# Tuning a nanobody against an ArsR-type helix-turn-helix protein

The target is a bacterial protein containing an ArsR-type helix-turn-helix domain, and the binder is a 124-residue nanobody.

Target sequence: MIFFLRSLQKQIKRLSAKIEKEKLIVADLPEISLLILDHAKQHGRITIGEIAKLTSISRNTLKEHFRLLIKRELLSLHGSGRGAWYTLK

Starting nanobody: QVKLEESGGGSVQTGGSLRLTCAASGRTSSIYSMGWFRQAPGKEREFVSGIFVKYGVPGYADSVKGRFTISRDNAKNTVDLQMNSLKPEDTAIYYCAAAASRGPLTDAGQYPYWGQGTQVTVSS

Computed backbone of the complex, before any changes:
């Protein structure tokens, strides 16, 4: 009993630290990048075109934000050109 | 239920400025987005500006981009529309709208909650 409870307490502590580290990774992102990540989480995959329609922000402006999210390894790019889509990494 | 109340409308001359405020009350913690739409006499209601209030991400119709600025105050549950360089074509009733869903800012159909509207008149 005591040994099992200590092991569970260690796992809870590790999970809590991981959650706080993930919050720090996203803390300095622009607000549009946080919106992009939220929609990818809700829908599994997204495209630049879907976000452009959602926000009325130009594709060129959004490309810079998607490039940042790829560079930070928060999104993964799949396909190319008109067939490109993105998922959470 | 969410209730919306617009204020700040009025009459100004071309080139003037007005600031509209939309105050939300009721179950405001569920609001995901708020928008401004306008309707001139004999015309369909059109999107002006909106904001994803959780993230502070604004959007603008092309006709107002660079002249209008939308902002939020989540502590007061308000959204403001600063309208600069006003033109006679901006004359309309301006409506505030709010939604809990993650739909497009520009789609009037995705907003279940609407204010009563406030008149903006821009004279030559």
């Amino acid at each position: 009993m005591i040994f099992f409870l200590r092991s569970l307490q260690k796992q809870i502590k590790r999970l809590s630290a991981k959650i706080e580290k993930e919050k720090l990774i996203v803390a300095d992102l622009p607000e549009i990048s946080l919106l992009i990540l939220d929609h990818a989480k809700q829908h599994g995959r997204i495209t630049i075109g879907e976000i452009a329609k959602l926000t009325s922000i130009s594709r060129n402006t959004l490309k810079e934000h998607f490039r940042l999210l790829i560079k930070r390894e928060l999104l993964s790019l799949h396909g190319s050109g008109r067939g490109a889509w993105y998922t959470l990494k | 239920q969410v209730k919306l109340e617009e204020s700040g409308g009025g009459s100004v001359q071309t080139g003037g400025s007005l600031r509209l405020t939309c105050a939300a009350s009721g179950r405001t913690s569920s609001i995901y987005s708020m928008g401004w739409f306008r309707q001139a006499p004999g015309k369909e209601r059109e999107f002006v500006s909106g904001i994803f209030v959780k993230y502070g991400v604004p959007g603008y119709a092309d006709s107002v981009k660079g002249r209008f600025t939308i902002s939020r105050d989540n502590a007061k549950n308000t959204v403001d529309l600063q309208m600069n360089s006003l033109k006679p074509e901006d004359t309309a009733i301006y409506y505030c709208a709010a939604a809990a869903s993650r739909g497009p800012l520009t789609d009037a159909g995705q907003y279940p909650y609407w204010g009563q509207g406030t008149q903006v008149t821009v004279s030559s």

The target site spans helical residues Glu31, Ile32, Leu34, Leu35, Asp38, His39, Gln42, Lys53, Leu54 and Thr55, plus loop residues Ser56 and Ile57. Numbering is sequential along each chain, not by an antibody scheme.

Everything said here about structures and binding comes from computational prediction, not measurement. Each variant is compared with its parent, the best design so far.

## Variant 1

Were the binder to carry Y55K/L105I, how would it fare?

Result: Likely worse than the parent. In the parent, CDR2's Tyr55 lies against target Leu34, Leu35 and Asp38, hydrogen-bonding to the last, while CDR3's Leu105 forms a backbone hydrogen bond with target Leu54. The variant has no reliable pose, and either mutation could be responsible.

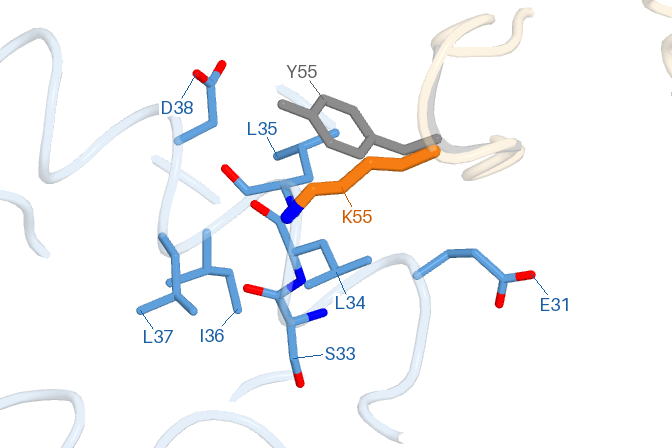
Y55K overlaid on the parent's pose near target Leu34, Leu35 and Asp38, with the old side chain gray, the new orange and the target blue. In every panel, a dashed line is a polar contact in that particular model; a bond that most other predictions lack is treated as absent in the text.

## Variant 2

Is F52L/Y55F/T106P predicted to strengthen or weaken binding?

Result: Predicted to weaken it. CDR2's Phe52 normally rests on target Leu35, Leu54 and Thr55, while Thr106 only grazes target Ser56. The mutations shrink residue 52, remove Tyr55's hydroxyl and stiffen CDR3, but with the pose uncertain, none can be singled out.

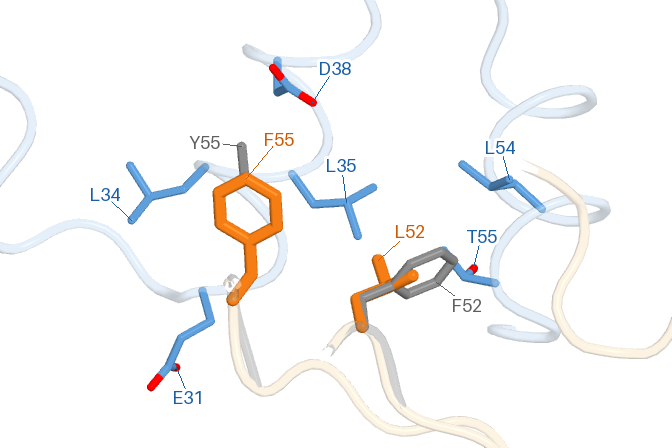
Y55F/F52L overlaid on the parent's pose near target Leu35, Asp38 and Leu54.

## Variant 3

Should F52M be avoided?

Result: Yes, predicted binding drops. Methionine is hydrophobic too, yet no convincing pose emerges. The target's Leu35 and Leu54 probably suit a flat, rigid ring better than a flexible chain.

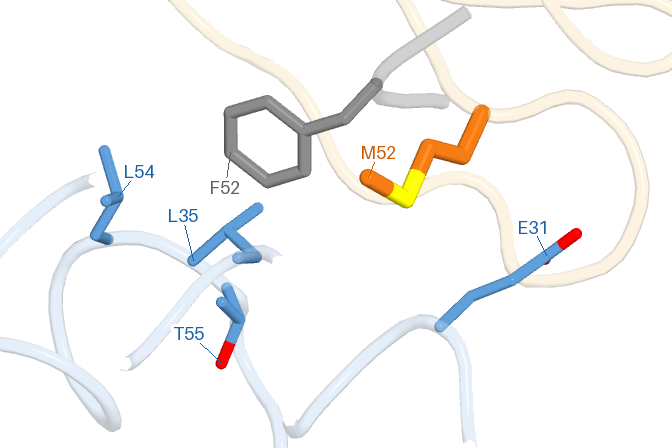
F52M beside target Leu35, Leu54 and Thr55.

## Variant 4

How would a binder carrying Y32F/Y55R/P58F fare?

Result: Likely worse than the parent. CDR1's Tyr32 gives up the hydroxyl that can hydrogen-bond to target Asp38 and His39, Tyr55 loses its ring, and bulk replaces Pro58, which brushes target Thr55. The model cannot place this variant reliably, leaving the cause open.

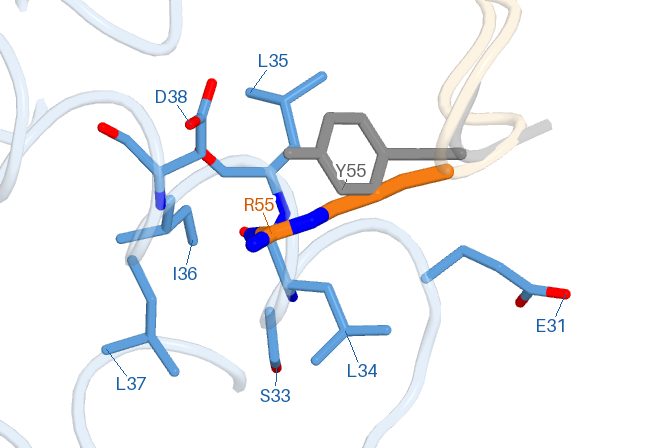
Y55R overlaid on the parent's pose near target Leu34, Leu35 and Asp38.

## Variant 5

Is V57F expected to strengthen or weaken binding?

Result: Expected to weaken it. CDR2's Val57 nestles against target Glu31, Ile32 and Leu35. Phenylalanine yields no dependable pose, perhaps because its ring is too large for that space.

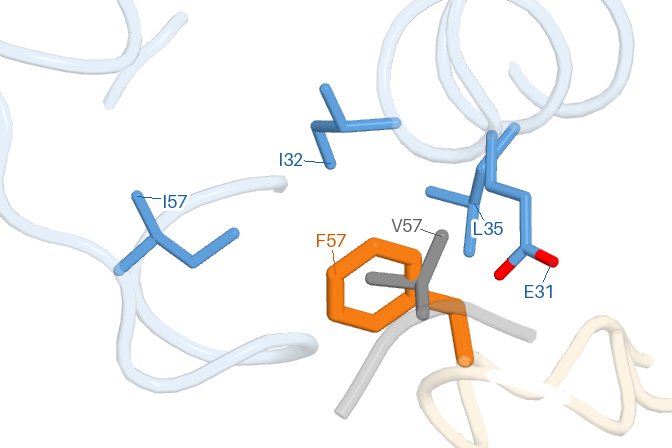
V57F beside target Glu31, Ile32 and Leu35.

## Variant 6

Should V57K/L105M be avoided?

Result: Yes, modelled binding drops. Lysine might reach target Glu31, but it also brings charge to hydrophobic Ile32 and Leu35, where Val57 sits. The pose is unresolved, and the change to Leu105, beside target Leu54, may contribute.

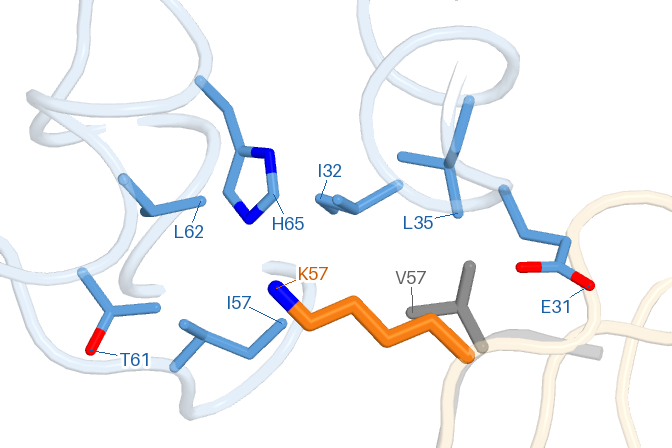
V57K overlaid on the parent's pose near target Glu31, Ile32 and Leu35.

## Variant 7

Were the binder to carry P58A/R102M, how would it fare?

Result: Likely better, so this becomes the parent. CDR3's Arg102 forms a salt bridge with target Asp38 and touches His39 and Gln42; Met102 instead lies against His39 and Leu54. Ala58, like proline, only skims target Thr55, which binder Leu105 now contacts. Added nonpolar packing or a freer CDR2 backbone may offset the lost salt bridge.

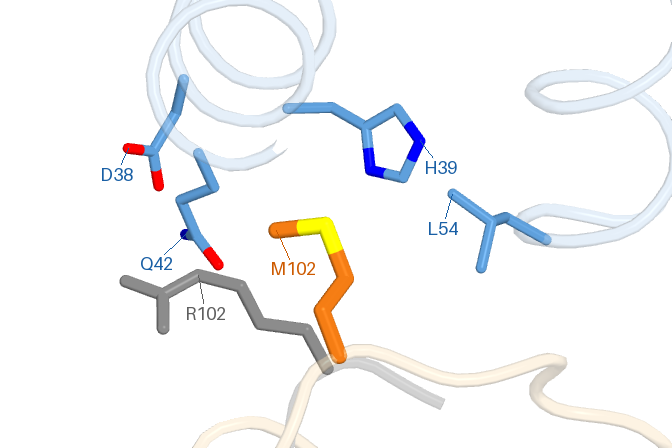
R102M beside target Asp38, His39, Gln42 and Leu54.

## Variant 8

Is A99Q/M102R/G103A predicted to strengthen or weaken binding?

Result: Predicted to strengthen it, and all three mutations carry forward. Arg102 trades methionine's contacts for the salt bridge to target Asp38 and packing against Gln42. Residue 99 has no steady target contact before or after, and residue 103 still just grazes target Leu54. The charge pair may help, as may a firmer CDR3, but their effects are not separated.

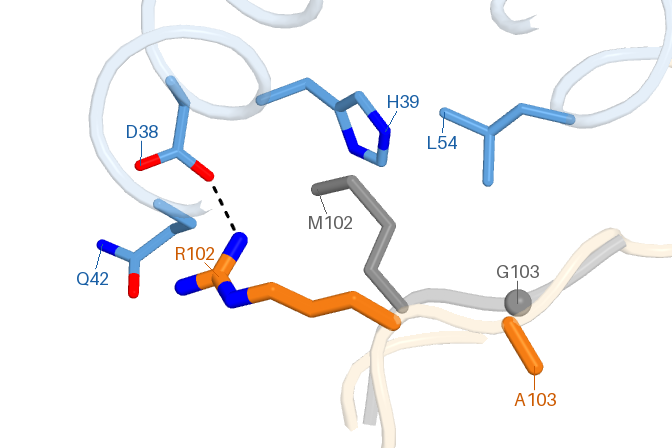
M102R/G103A beside target Asp38, His39, Gln42 and Leu54.

## Variant 9

Should F52I/L105T be avoided?

Result: Yes, predicted binding drops sharply, with no trustworthy pose. The parent's Phe52 and Leu105 both meet target Leu54 and Thr55. Smaller, beta-branched replacements may leave that patch poorly covered.

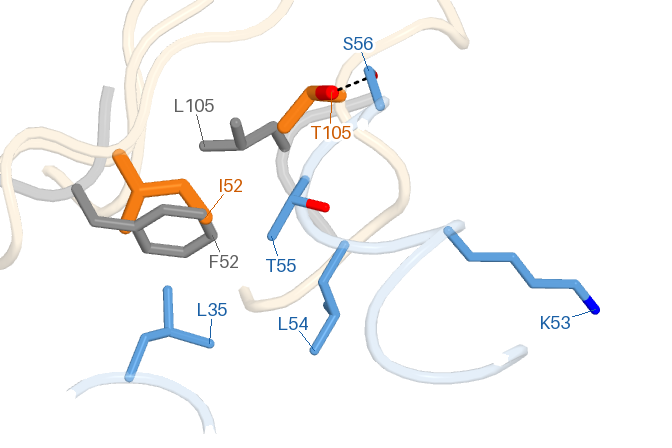
F52I/L105T beside target Leu35, Leu54 and Thr55.

## Variant 10

How would a binder carrying P104Q fare?

Result: Likely worse than the parent. Both Pro104 and glutamine lean on target Lys53 and Leu54, so the contacts do not explain the decline. Proline's rigidity may help shape CDR3.

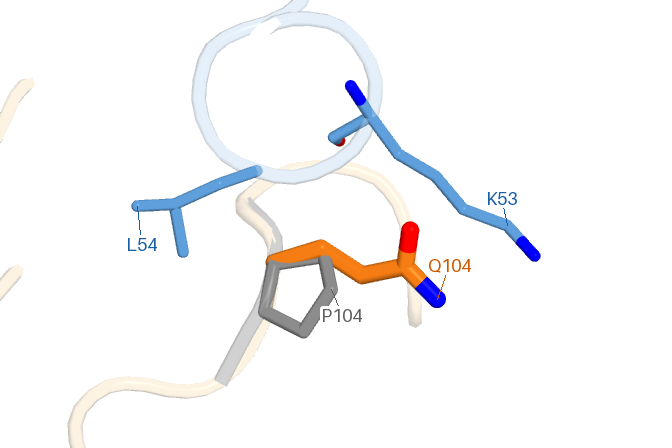
P104Q beside target Lys53 and Leu54.

## Variant 11

Is Y32F/L105S expected to strengthen or weaken binding?

Result: Expected to weaken it greatly, and the binder's placement is uncertain. In this parent, Tyr32 only brushes target Leu35 and Asp38. Serine's inability to match Leu105's packing on target Thr55 is a plausible cause, though not an isolated one.

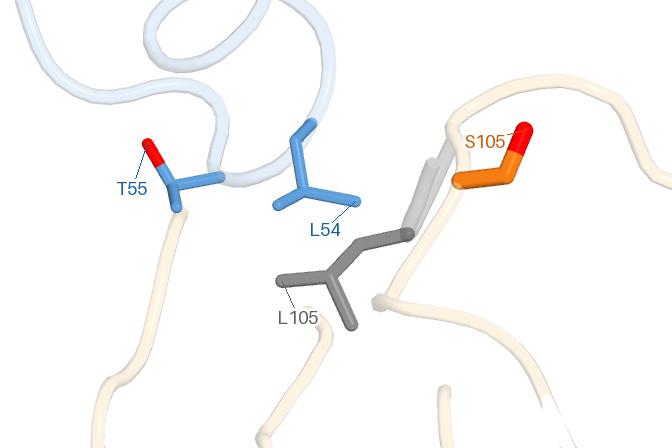
L105S overlaid on the parent's pose near target Leu54 and Thr55.

## Variant 12

Should V57I/G59F be avoided?

Result: Yes, computed binding falls steeply, without a credible pose. Isoleucine slightly enlarges Val57 against target Glu31, Ile32 and Leu35, while phenylalanine adds a whole ring where Gly59 skirts target Thr55 and Ser56. Crowding is possible at either position.

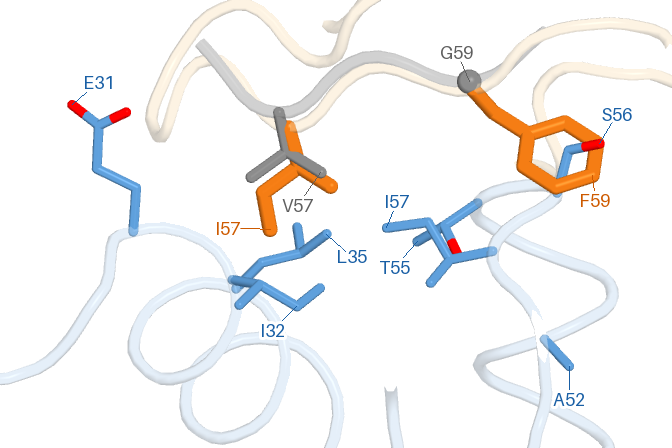
V57I/G59F overlaid on the parent's pose near target Ile32, Leu35, Thr55 and Ser56.

## Variant 13

Were the binder to carry V57L, how would it fare?

Result: Likely on par with the parent, which stays. Leucine keeps valine's contacts with target Glu31 and Ile32 but loses Leu35. Binder Lys54 gains a salt bridge to target Asp38, while Tyr60 loses a backbone hydrogen bond to target Ser56 and CDR3 sheds some packing. These changes appear to cancel.

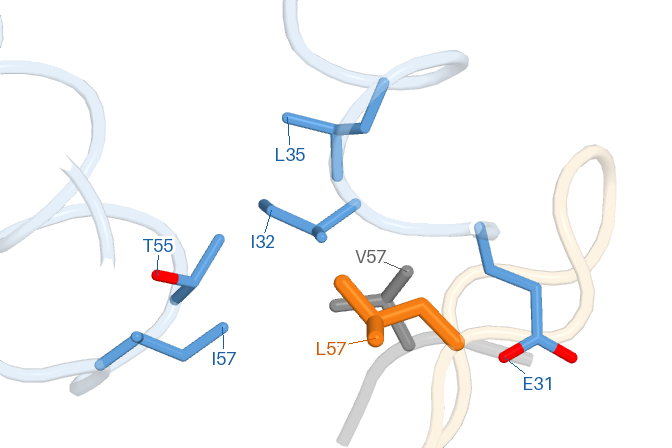
V57L beside target Glu31, Ile32 and Leu35.

## Variant 14

Is F52W/Y55D predicted to strengthen or weaken binding?

Result: Predicted to weaken it. The pose shifts: Trp52 keeps target Leu35 but exchanges Leu54 and Thr55 for Glu31 and Ile32. Asp55 abandons tyrosine's partners, touching target Pro30 and hydrogen-bonding to Glu31's backbone. Repulsion from target Asp38, the larger ring, or both could drive the move.

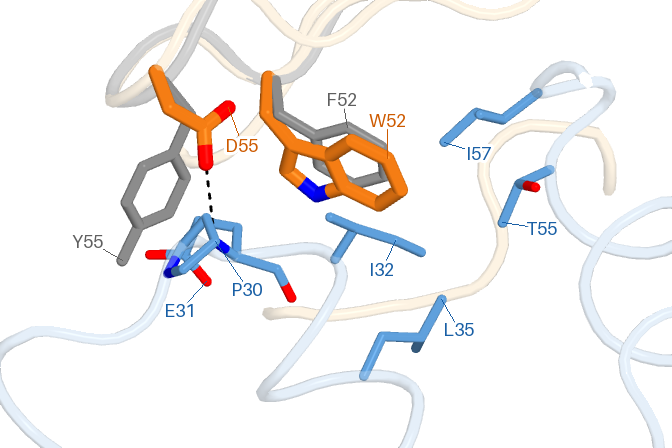
Y55D/F52W near target Pro30, Glu31, Ile32 and Leu35, with the parent overlaid on the new pose.

## Variant 15

Should Y55R/G56D be avoided?

Result: Yes, predicted binding drops markedly. Arg55 retains tyrosine's packing on target Leu34 and Leu35 and forms a salt bridge with Asp38, but binder Arg102 loses its own, suggesting that the arginines compete. Asp56 also puts negative charge near target Glu31, where glycine makes no steady contact.

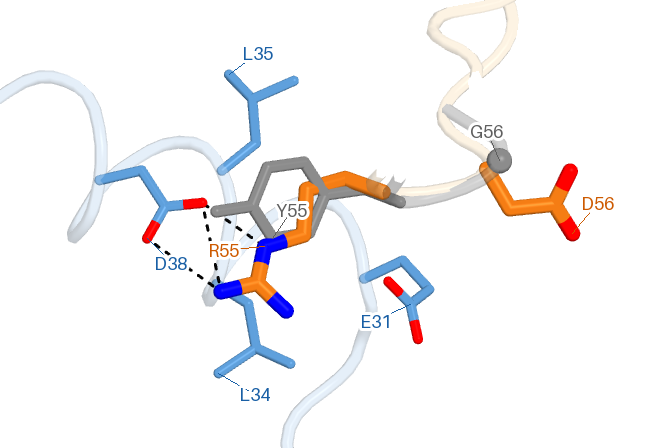
Y55R/G56D beside target Glu31, Leu34, Leu35 and Asp38.

## Variant 16

How would a binder carrying Y55K/P104E fare?

Result: Likely far worse than the parent. The new charges could in principle pair with target Asp38 and Lys53, yet no reliable pose appears. Losing Tyr55's ring against target Leu34 and Leu35, along with Pro104's rigidity, may outweigh any attraction.

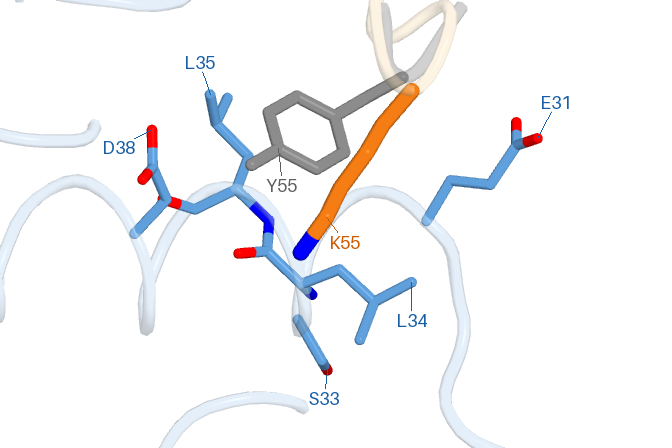
Y55K overlaid on the parent's pose near target Leu34, Leu35 and Asp38.

## Variant 17

Is Y32E expected to strengthen or weaken binding?

Result: Expected to strengthen it, making this the new parent. Tyr32 lightly touches target Leu35 and Asp38, whereas glutamate has no steady target contact. Binder Arg102 leaves target Gln42, gaining packing on Leu35 and Leu54 and a hydrogen bond to His39, although Tyr60 loses its bond to target Ser56. The benefit seems indirect, perhaps from letting Arg102 settle closer.

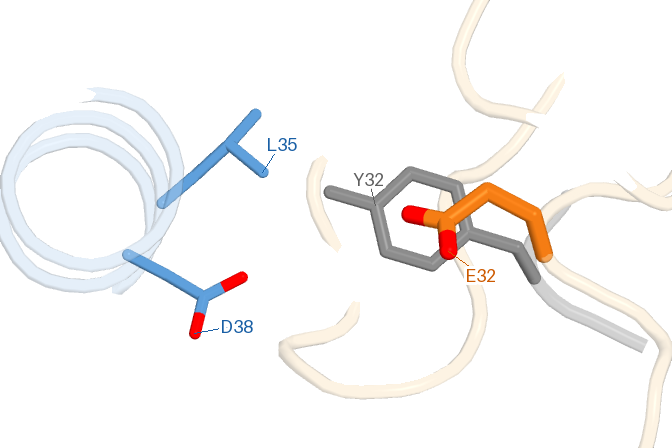
Y32E beside target Leu35 and Asp38.

## Variant 18

Should V53I/P112D be avoided?

Result: Not necessarily; it is predicted to be neutral, and the parent stays. Neither position steadily contacts the target before or after, which may explain the tolerance. Binder Tyr60 regains its backbone hydrogen bond to target Ser56 without evident benefit.

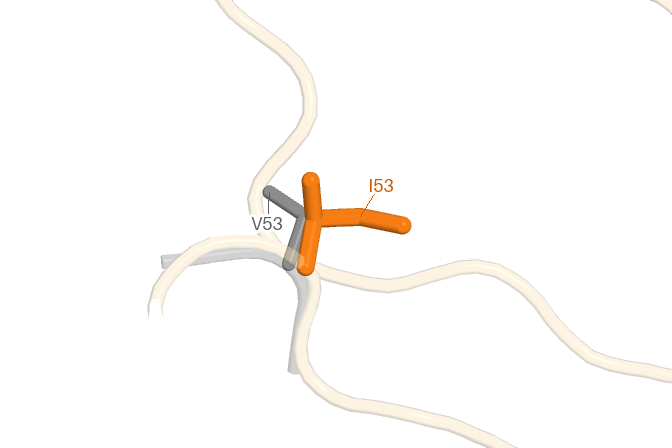
V53I, with no target residue close enough to be drawn.

## What this target wants from a binder

The best design is variant 17, which carries Y32E/P58A/A99Q/G103A relative to the start. It is predicted to bind far better than the starting nanobody, with moderate confidence in the modelled interface.

Final sequence: QVKLEESGGGSVQTGGSLRLTCAASGRTSSIESMGWFRQAPGKEREFVSGIFVKYGVAGYADSVKGRFTISRDNAKNTVDLQMNSLKPEDTAIYYCAAQASRAPLTDAGQYPYWGQGTQVTVSS

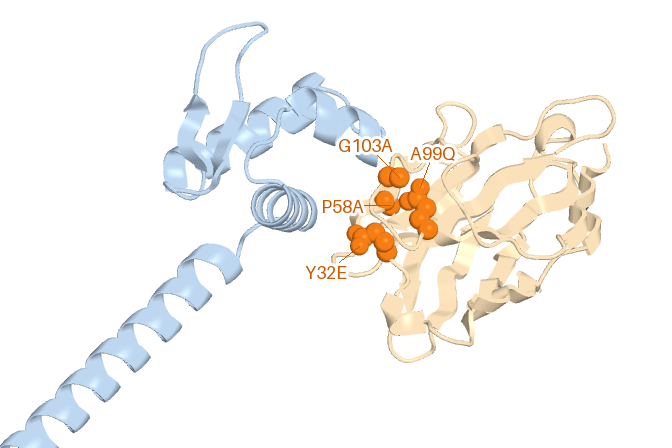
The final complex, with the target pale blue, the binder pale orange and side chains that differ from the start as orange spheres.

In CDR2, the predictions favor Phe52 over target Leu35, Leu54 and Thr55, and a modest aliphatic residue at 57, valine or leucine, against target Glu31 and Ile32. They favor Tyr55 along target Leu34, Leu35 and Asp38, although it is never mutated alone.

Target Asp38 pairs with positive charge, forming salt bridges with binder Lys54 and Arg102 in the final model. Arg102 also reaches target Leu35, His39 and Leu54, though methionine appears workable there. The rest of CDR3's grip comes from rigid Pro104 on target Lys53 and Leu54, and from Leu105, which bonds to Leu54's backbone and covers Thr55. Like Tyr55, Leu105 is only tested alongside other mutations.

The predictions argue against replacing Phe52 or Pro104, putting phenylalanine at 57, or combinations that place charge at 55 or small polar residues at 105. All the retained mutations lie at the edge of the interface or outside it, so the favored approach is to preserve the central contacts and adjust their surroundings.